The target is a peptidase from Gammaproteobacteria, possibly a single domain of it: MFKGWRYVYFTALWLAVAGQAAAHDLSHDEALKLHKKGKILSSQTFIDHALERHPKARLLELELEKKHHRYIYEVELLTVHGQVRELKFDASSGELLEDEEDD

The starting binder is a nanobody (VHH) of 121 residues: QVQLVESGGGLVQAGGSLRLSCAASGFTDGYQITHWYRQAPGKEREWVAAITSGAGLTHYADSVKGRFTISRDNAKNTVYLQMNSLKPEDTAVYYCNVQKLVGLSHIEDYWGQGTQVTVSS

Backbone model:
Amino acid sequence: MFKGWRYVYFTALWLAVAGQAAAHDLSHDEALKLHKKGKILSSQTFIDHALERHPKARLLELELEKKHHRYIYEVELLTVHGQVRELKFDASSGELLEDEEDD
Amino acid sequence: QVQLVESGGGLVQAGGSLRLSCAASGFTDGYQITHWYRQAPGKEREWVAAITSGAGLTHYADSVKGRFTISRDNAKNTVYLQMNSLKPEDTAVYYCNVQKLVGLSHIEDYWGQGTQVTVSS
């Protein structure tokens, strides 16, 4: 179903900077720097692994997070049956940490 | 900007073959996943096959496995769908979709306009 692409404009009052320190999504540039320094594996490695486990799926979302001293790469997939899967990888070692339904 | 152009559709008798092409133009370096979908009149869009640009992993819907082959020519930045042993139920508009990785975590999503495949009995 293509429910429009709705830009959800939140004129919701400014959520000034909540939560940015903890854990969050690293920017594309930050992720690239980490990869060039050899700190994390390539995104292709994680995506290929996720698709081998869920071969018919589409990518929905990709995120790189830092939690304490670990980098976690998250791959969110939409399967052909409409299920959302969330996979988490240790971004340095490539180890699969989770593969769970994300309802 | 990536532009996708599907070609190779047409009218063919049951049992025949067609080869569809999805040519990407513009700067399309980097990791990408190409999907073929199809949609028959009055039906929902159906996933058909996929191929990755990196390891070249291929995947197929059960309804086409063994009859269709997806492949990629990296030099031409083109993905092919070889369709053999065609059946009337393969009649549909076939769409190419590319999910392109930009950087390490951003996804761009592109669709072609479709190419008609008609299989007569």

The site combines a helical region of the target, including Ala31, His35, Ser43, Ile47, Asp48 and Leu51, with strand residues from Arg58 to Leu64 and Tyr73. In the starting design, the binder's CDR1 and CDR2 loops lie mainly against the helix bearing target Asp48, while CDR3 follows the strand and reaches toward target Ala31. Residues are numbered sequentially along each chain, without an antibody numbering scheme.

Every structure and binding outcome here is a computed prediction rather than a measurement. Each variant carries substitutions in the binder and is compared with the reference, the best design up to that point.

## Variant 1: positions 31 and 104

Tyr31Leu in CDR1 and Leu104Phe in CDR3 are together predicted to be deleterious. Leu31 still lies against target Gln44 and Ile47, but it cannot make the tyrosine's hydrogen bond to Asp48. Phe104 touches target His28 and Ala31, giving up Leu32 and the backbone hydrogen bonds to Ser43 and Tyr73. Both positions lose polar interactions, so either could be responsible. The starting design remains the reference.

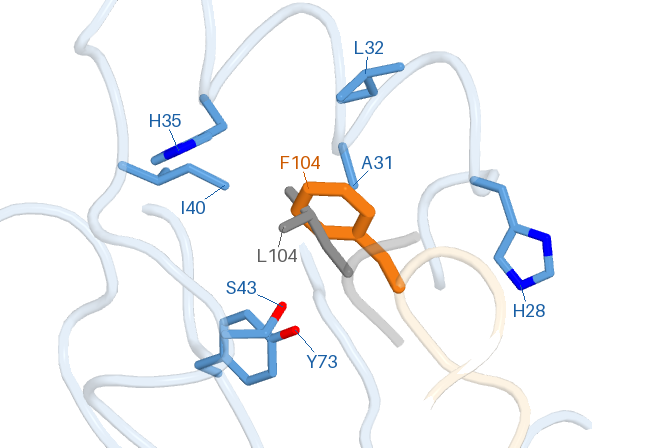
Leu104Phe is shown near target His28, Ala31, Ser43 and Tyr73, with the old side chain in gray, the new one in orange and target residues in blue. Throughout, dashed lines are the polar contacts of just the one model drawn; a bond that most other predictions lack is treated as absent in the text.

## Variant 2: position 54

Gly54Glu in CDR2 is predicted to be neutral. The glycine only grazes target Gln44, whereas the glutamate rests against it, and binder His59 picks up a contact with target Glu52. Such contacts between polar side chains may offer little over contact with water. Gly54 stays.

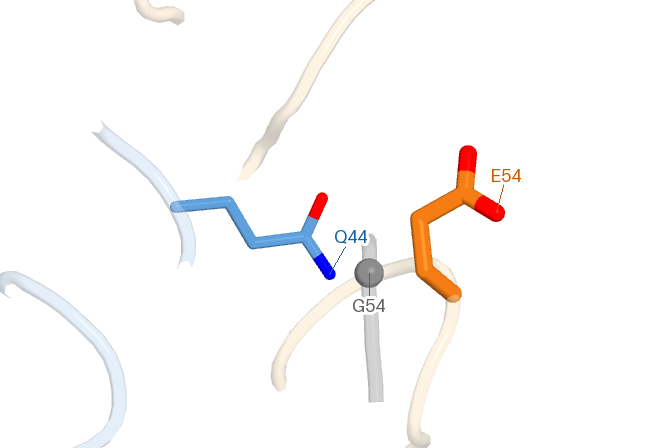
Gly54Glu is shown beside target Gln44.

## Variant 3: positions 57 and 99

With Leu57Lys in CDR2 and Gln99Glu in CDR3, predicted affinity decreases sharply. The variant cannot be placed reliably on the target, so only the old contacts offer clues. Binder Leu57 lies against target Asp48 and Glu52, while binder Gln99 touches target Arg58 and Leu59 and hydrogen-bonds to the Leu59 backbone.

Glutamate has nearly the shape of glutamine, but it adds a charge and lacks the amide hydrogen-bond donor, which may spoil that bond. The lysine could also contribute, and neither substitution is kept.

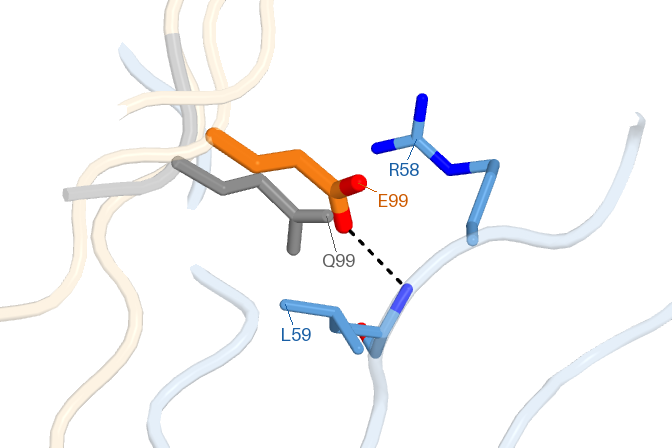
Gln99Glu is shown with target Arg58 and Leu59.

## Variant 4: positions 31 and 105

The pair Tyr31Asn and Ser105Asn is expected to hurt. Asn31 still touches target Gln44 and Ile47, but hydrogen-bonds to Ser43 instead of Asp48, which now pairs with binder Thr52. In CDR3, Asn105 scarcely reaches target Leu62, where the serine rests in the reference.

Nearby, binder Leu101 loses target Ile47, and binder Leu104 loses target Ala31 and Leu32. The new hydrogen bonds apparently do not repay this lost hydrophobic packing. The reference is unchanged.

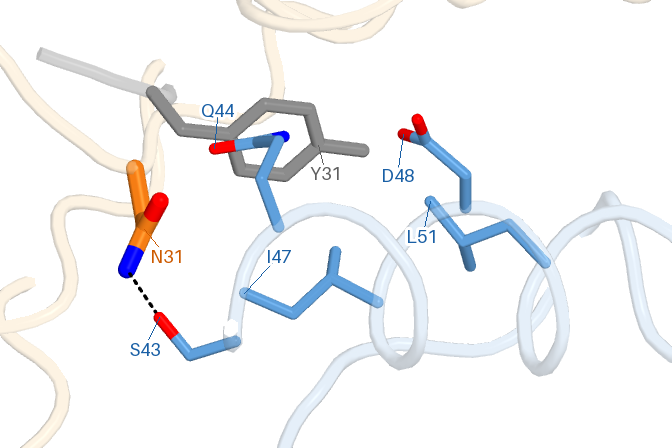
Tyr31Asn is shown among target Ser43, Gln44, Ile47 and Asp48.

## Variant 5: positions 55, 102 and 104

Ala55Thr in CDR2, combined with Val102Ile and Leu104Tyr in CDR3, is predicted to be beneficial. Before and after, position 55 only skims the target near Asp48, as position 102 does near His28.

The contacts change most at position 104. The leucine side chain meets target Ala31 and Leu32, whereas the tyrosine settles into a pocket formed by target Ala31, His35, Ile40, Ser42, Ser43, Leu64 and Tyr73. It retains the backbone hydrogen bonds to Ser43 and Tyr73 and adds a bond to the backbone of target Leu41. Better filling of this pocket is the likeliest explanation, although this variant does not isolate it. All three substitutions enter the new reference.

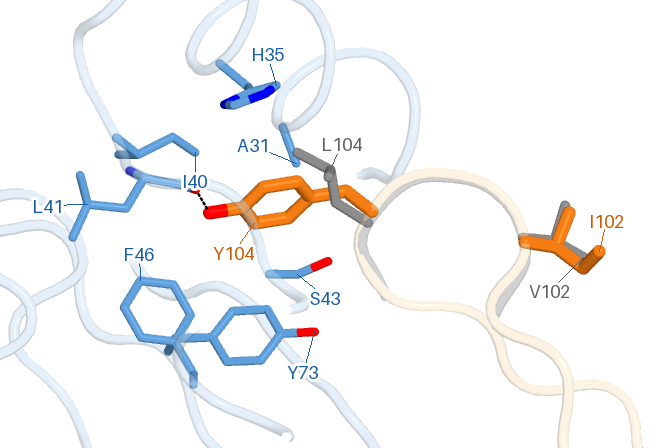
Leu104Tyr and Val102Ile are shown with target Ala31, His35, Ile40, Leu41, Ser43 and Tyr73.

## Variant 6: positions 31 and 104

A variant carrying Tyr31Ser and Tyr104Leu is predicted to bind much worse. Ser31 hydrogen-bonds to target Ser43 and Gln44 but no longer covers Ile47 or reaches Asp48. Leu104 shifts toward target Ser27 and His28, losing much of the pocket and the hydrogen bonds made by Tyr104.

Binder Thr52 and Thr55 gain hydrogen bonds to target Asp48, yet these seem a poor exchange for the surface buried by two aromatic rings. Both tyrosines are retained.

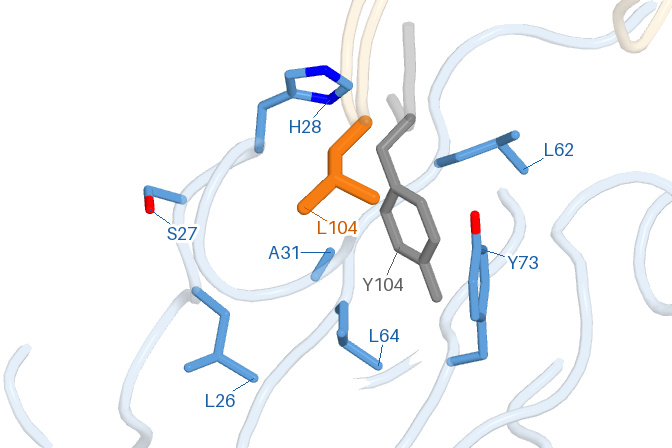
Tyr104Leu is shown near target Ser27, His28, Ala31 and Leu64, with the old binder laid onto the new pose.

## Variant 7: positions 31, 99 and 107

Together, Tyr31Phe, Gln99Glu and Ile107His are predicted to be strongly deleterious. No trustworthy model of the complex emerges. Judging from the reference, Phe31 lacks the hydroxyl needed to bond with target Asp48, and His107 brings a polar ring to the CDR3 position that covers target Leu59 and Leu62. Gln99Glu appears in a large predicted loss for the second time, which casts suspicion on it, though again it has company. The variant is set aside.

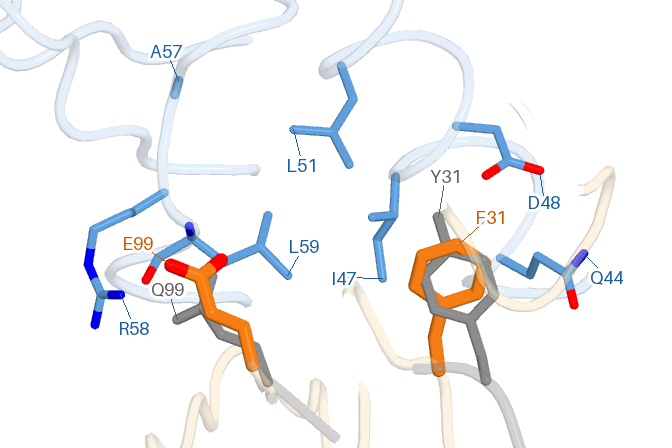
Tyr31Phe and Gln99Glu are laid onto the earlier design's pose, near target Ile47, Asp48, Arg58 and Leu59.

## Variant 8: positions 101, 104 and 109

Leu101Lys, Tyr104Asn and Asp109Tyr, all in CDR3, are expected to hurt severely. The binder's placement becomes too uncertain to read new contacts. In the reference, Leu101 covers target Ile47, Tyr104 fills the pocket, and Asp109 forms a salt bridge with target Arg58.

The substitutions put a charge beside a hydrophobic surface, shrink the pocket residue and remove an ion pair. Any of these could account for the result, and none is carried forward.

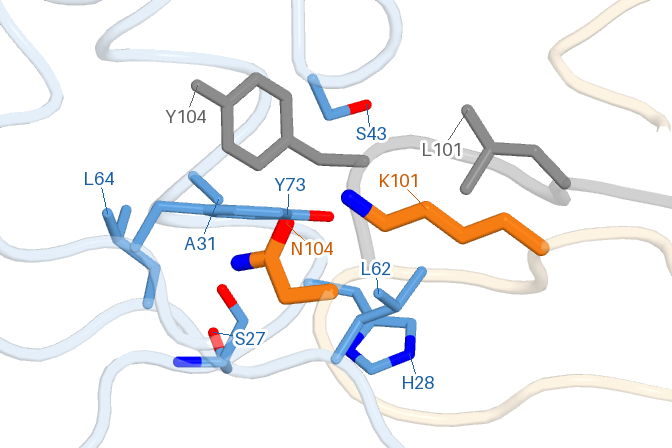
Tyr104Asn and Leu101Lys are laid onto the earlier design's pose, near target Ala31, Ser43, Leu62 and Tyr73.

## Variant 9: position 100

With Lys100Asn alone, predicted affinity increases. Neither side chain at this CDR3 position makes a lasting contact with the target, but the neighbors adjust. Binder Leu101 gains target Leu62, and binder Tyr104 gains a hydrogen bond to target His35. The backbone bond to target Ser43 passes from binder Tyr104 to Gly103.

Some packing is also lost, that of Tyr104 on target Leu64 and of Tyr31 on target Asp48. The benefit is presumably indirect, perhaps through the shape of the loop or the removal of a positive charge. Asn100 joins the reference.

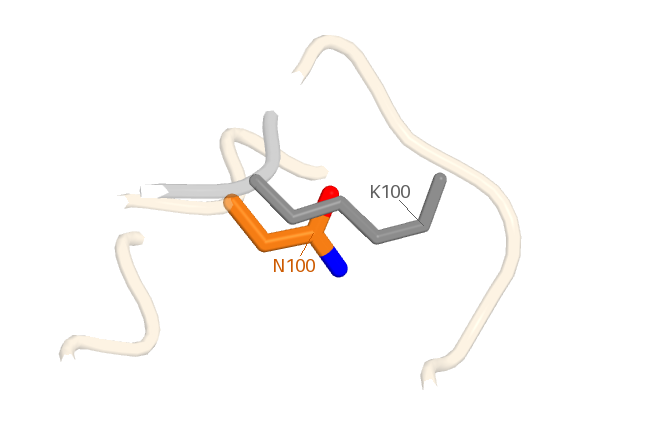
Lys100Asn is shown with no target residue close enough to be drawn.

## Variant 10: positions 105 and 107

Ser105Val with Ile107Leu is expected to help. Ser105 by now only brushes target Leu62, while Val105 rests against target His28 and Glu63. Leu107 covers the same target residues as the isoleucine, Leu59 and Leu62.

The valine's added nonpolar surface is the more visible change, but the different branching of leucine might also suit the strand. The effects cannot be separated, and both substitutions pass into the reference.

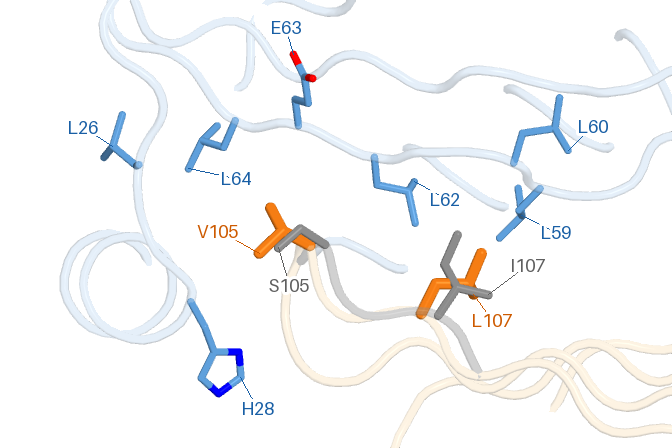
Ile107Leu and Ser105Val are shown with target His28, Leu59, Leu62 and Glu63.

## Variant 11: position 101

The single substitution Leu101Phe is predicted to be deleterious. The ring keeps the leucine's contacts with target Ile47 and Leu62 and extends to Leu59. However, binder Gln99 loses its packing against target Leu59, and binder Leu107 loses both target leucines. The larger side chain appears to crowd its neighbors off a patch they already cover well. Leu101 stays.

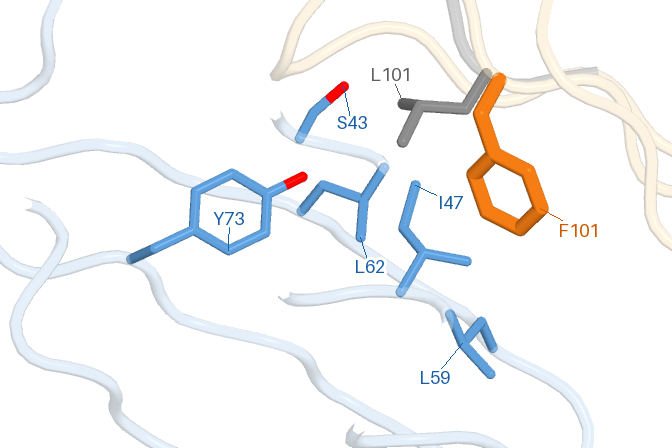
Leu101Phe is shown among target Ile47, Leu59 and Leu62.

## Variant 12: positions 33, 99 and 107

When Ile33Phe, Gln99Arg and Leu107Val are combined, predicted affinity decreases greatly. There is no dependable bound structure to inspect. In the reference, Ile33 of CDR1 sits against target Ile47, Leu51 and Leu59, where phenylalanine may be too bulky. Arg99 would bring a positive charge next to target Arg58, and the shorter Val107 might fall short of target Leu59 and Leu62. These remain possibilities, and the reference stands.

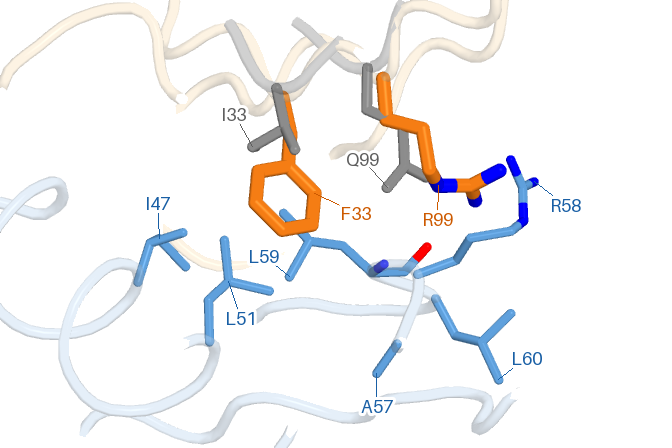
Gln99Arg and Ile33Phe are laid onto the earlier design's pose, near target Ile47, Leu51, Arg58 and Leu59.

## Variant 13: position 99

The Gln99Met variant is predicted to bind worse. Methionine still touches target Leu59, but loses the hydrogen bond to its backbone and the contact with Arg58. Binder Asn97 also loses its hydrogen bond to target Arg58.

This variant isolates position 99 and suggests that similar size is not enough. An exposed strand backbone is generally better served by a polar partner such as an amide. Gln99 is retained.

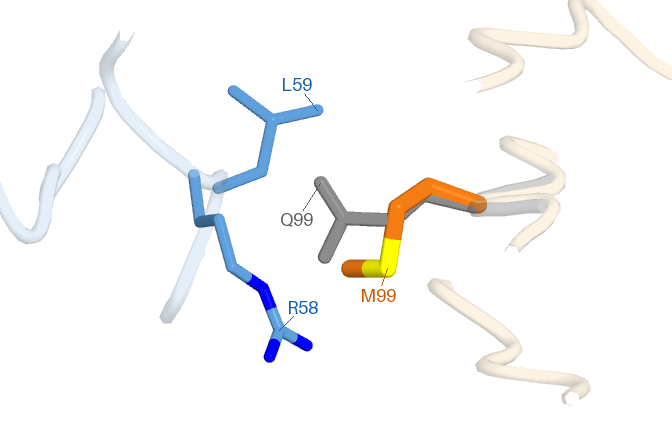
Gln99Met is shown beside target Arg58 and Leu59.

## Variant 14: positions 100, 104 and 107

Asn100Lys, Tyr104Leu and Leu107Ile restore three starting residues and are predicted to be strongly deleterious. Leu104 touches target Ala31, His35 and Ser43, but loses the rest of the ring's packing and its hydrogen bonds to His35 and Leu41. Ile107 still covers target Leu59 and Leu62, and adds Glu61.

Position 100 remains without a stable target partner, yet binder Leu101 and Gly103 lose the interactions they gained with Asn100. An underfilled pocket and a reverted loop arrangement plausibly add together. None of the reversions is kept.

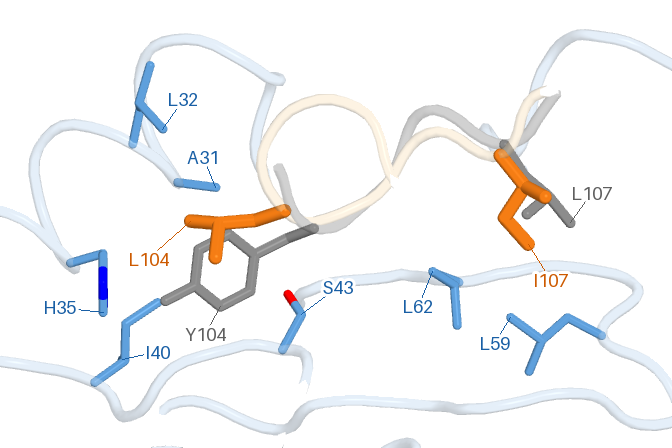
Tyr104Leu and Leu107Ile are shown with target Ala31, His35, Ser43, Leu59 and Leu62.

## Variant 15: positions 59 and 104

His59Tyr in CDR2 and Tyr104Phe leave predicted affinity about unchanged. Tyr59 keeps the contact with target Pro55 and adds Leu51. Phe104 lies against the same pocket residues as the tyrosine, without the hydrogen bonds to target His35 and Leu41. Binder Asn97 loses its bond to target Arg58.

The ring therefore seems to matter more than its hydroxyl, although a gain from Tyr59 could mask a loss. Phe104 does not sit this way in variant 1, so its fit probably depends on the rest of the binder. The reference keeps His59 and Tyr104.

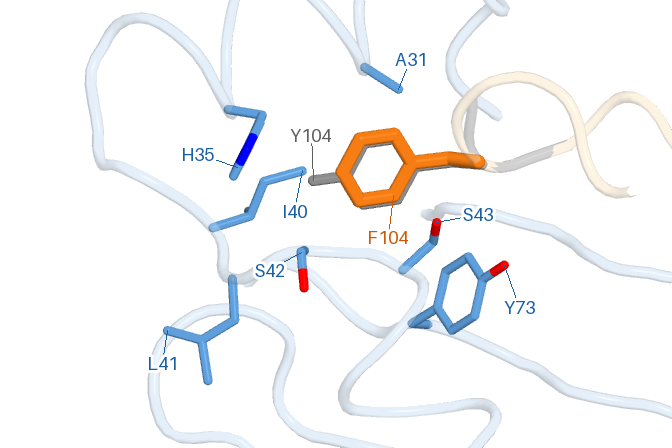
Tyr104Phe is shown among target Ala31, His35, Ile40, Leu41 and Tyr73.

## Variant 16: positions 52 and 102

Thr52Tyr in CDR2, paired with Ile102Leu, is expected to hurt. Thr52 makes only glancing contact with target Asp48 and Leu51, whereas Tyr52 leans on Leu51 and hydrogen-bonds to the backbone of target Lys56. Position 102 hardly meets target His28 with either side chain.

Meanwhile, binder Ile33 loses target Ile47, and binder Thr55 loses a hydrogen bond that it makes to target Asp48 in the reference. The new ring may disturb how these loops sit on the helix, though a cost from Leu102 cannot be excluded. Neither substitution is adopted.

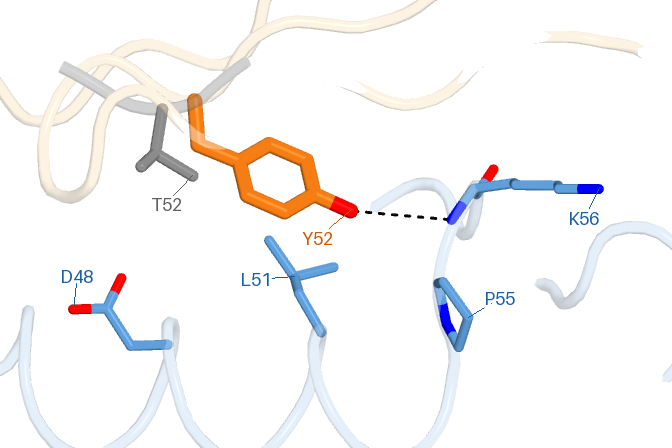
Thr52Tyr is shown with target Asp48, Leu51, Pro55 and Lys56.

## Variant 17: positions 33, 102 and 104

With Ile33Thr, Ile102Val and Tyr104Leu, the nanobody is predicted to bind far worse. The smaller, more polar Thr33 keeps target Leu51 but loses Ile47 and Leu59. Leu104 occupies part of the pocket, without the hydrogen bonds to target His35 and Leu41, and Val102 remains at the fringe near target His28. Reduced burial at positions 33 and 104 is the probable cause, in unknown shares. The reference is unchanged.

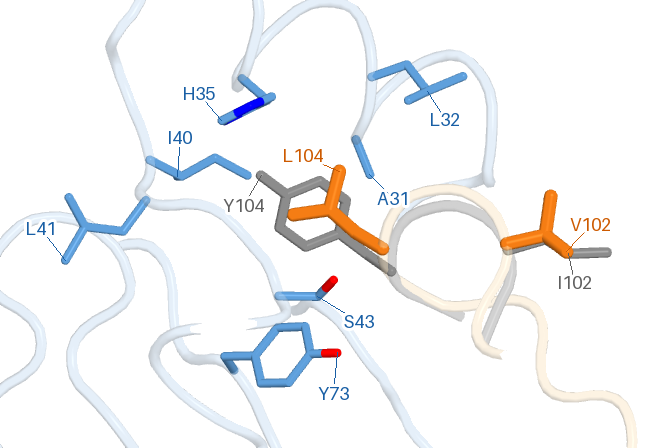
Tyr104Leu and Ile102Val are shown with target Ala31, Leu32, His35, Ile40 and Tyr73.

## The resulting design

The best design overall is variant 10, which carries Ala55Thr, Lys100Asn, Val102Ile, Leu104Tyr, Ser105Val and Ile107Leu. It is predicted to bind far better than the starting nanobody, and its interface is modelled with confidence.

Its sequence is: QVQLVESGGGLVQAGGSLRLSCAASGFTDGYQITHWYRQAPGKEREWVAAITSGTGLTHYADSVKGRFTISRDNAKNTVYLQMNSLKPEDTAVYYCNVQNLIGYVHLEDYWGQGTQVTVSS

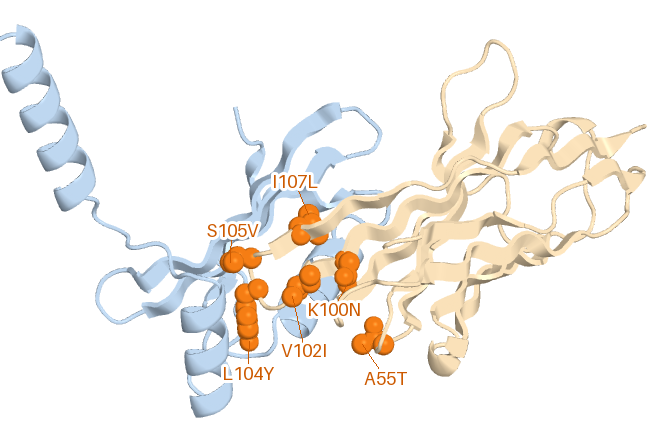
The whole final complex is shown with the target in pale blue, the binder in pale orange and the side chains that differ from the start as orange spheres.

## What this target wants

The predictions favor an aromatic ring at binder position 104, seated among target Ala31, Leu32, His35, Ile40 and Tyr73. Tyrosine fits, and phenylalanine may serve in a suitable background. Along the strand they favor Gln99, whose amide bonds to the backbone of target Leu59, with binder Asn97 and Asp109 as polar partners for target Arg58.

Over the hydrophobic patch of target Ile47, Leu51, Leu59 and Leu62, the favored binder residues are medium-sized and aliphatic: Ile33, Leu101 and Leu107. Binder Tyr31 covers the helix and, like Thr55, hydrogen-bonds to target Asp48. Val105 is favored together with Leu107, and Asn100 is predicted to help without a stable contact of its own.

The clearest substitutions to avoid are methionine at 99 and phenylalanine at 101, each predicted to hurt alone. Combined substitutions also argue, less directly, against a charge at 99 or 101, a nonaromatic residue at 104, replacing Tyr31 or Ile33, and a bulky ring at 52. Added contacts appear to be of little use when they displace those that neighboring residues already make.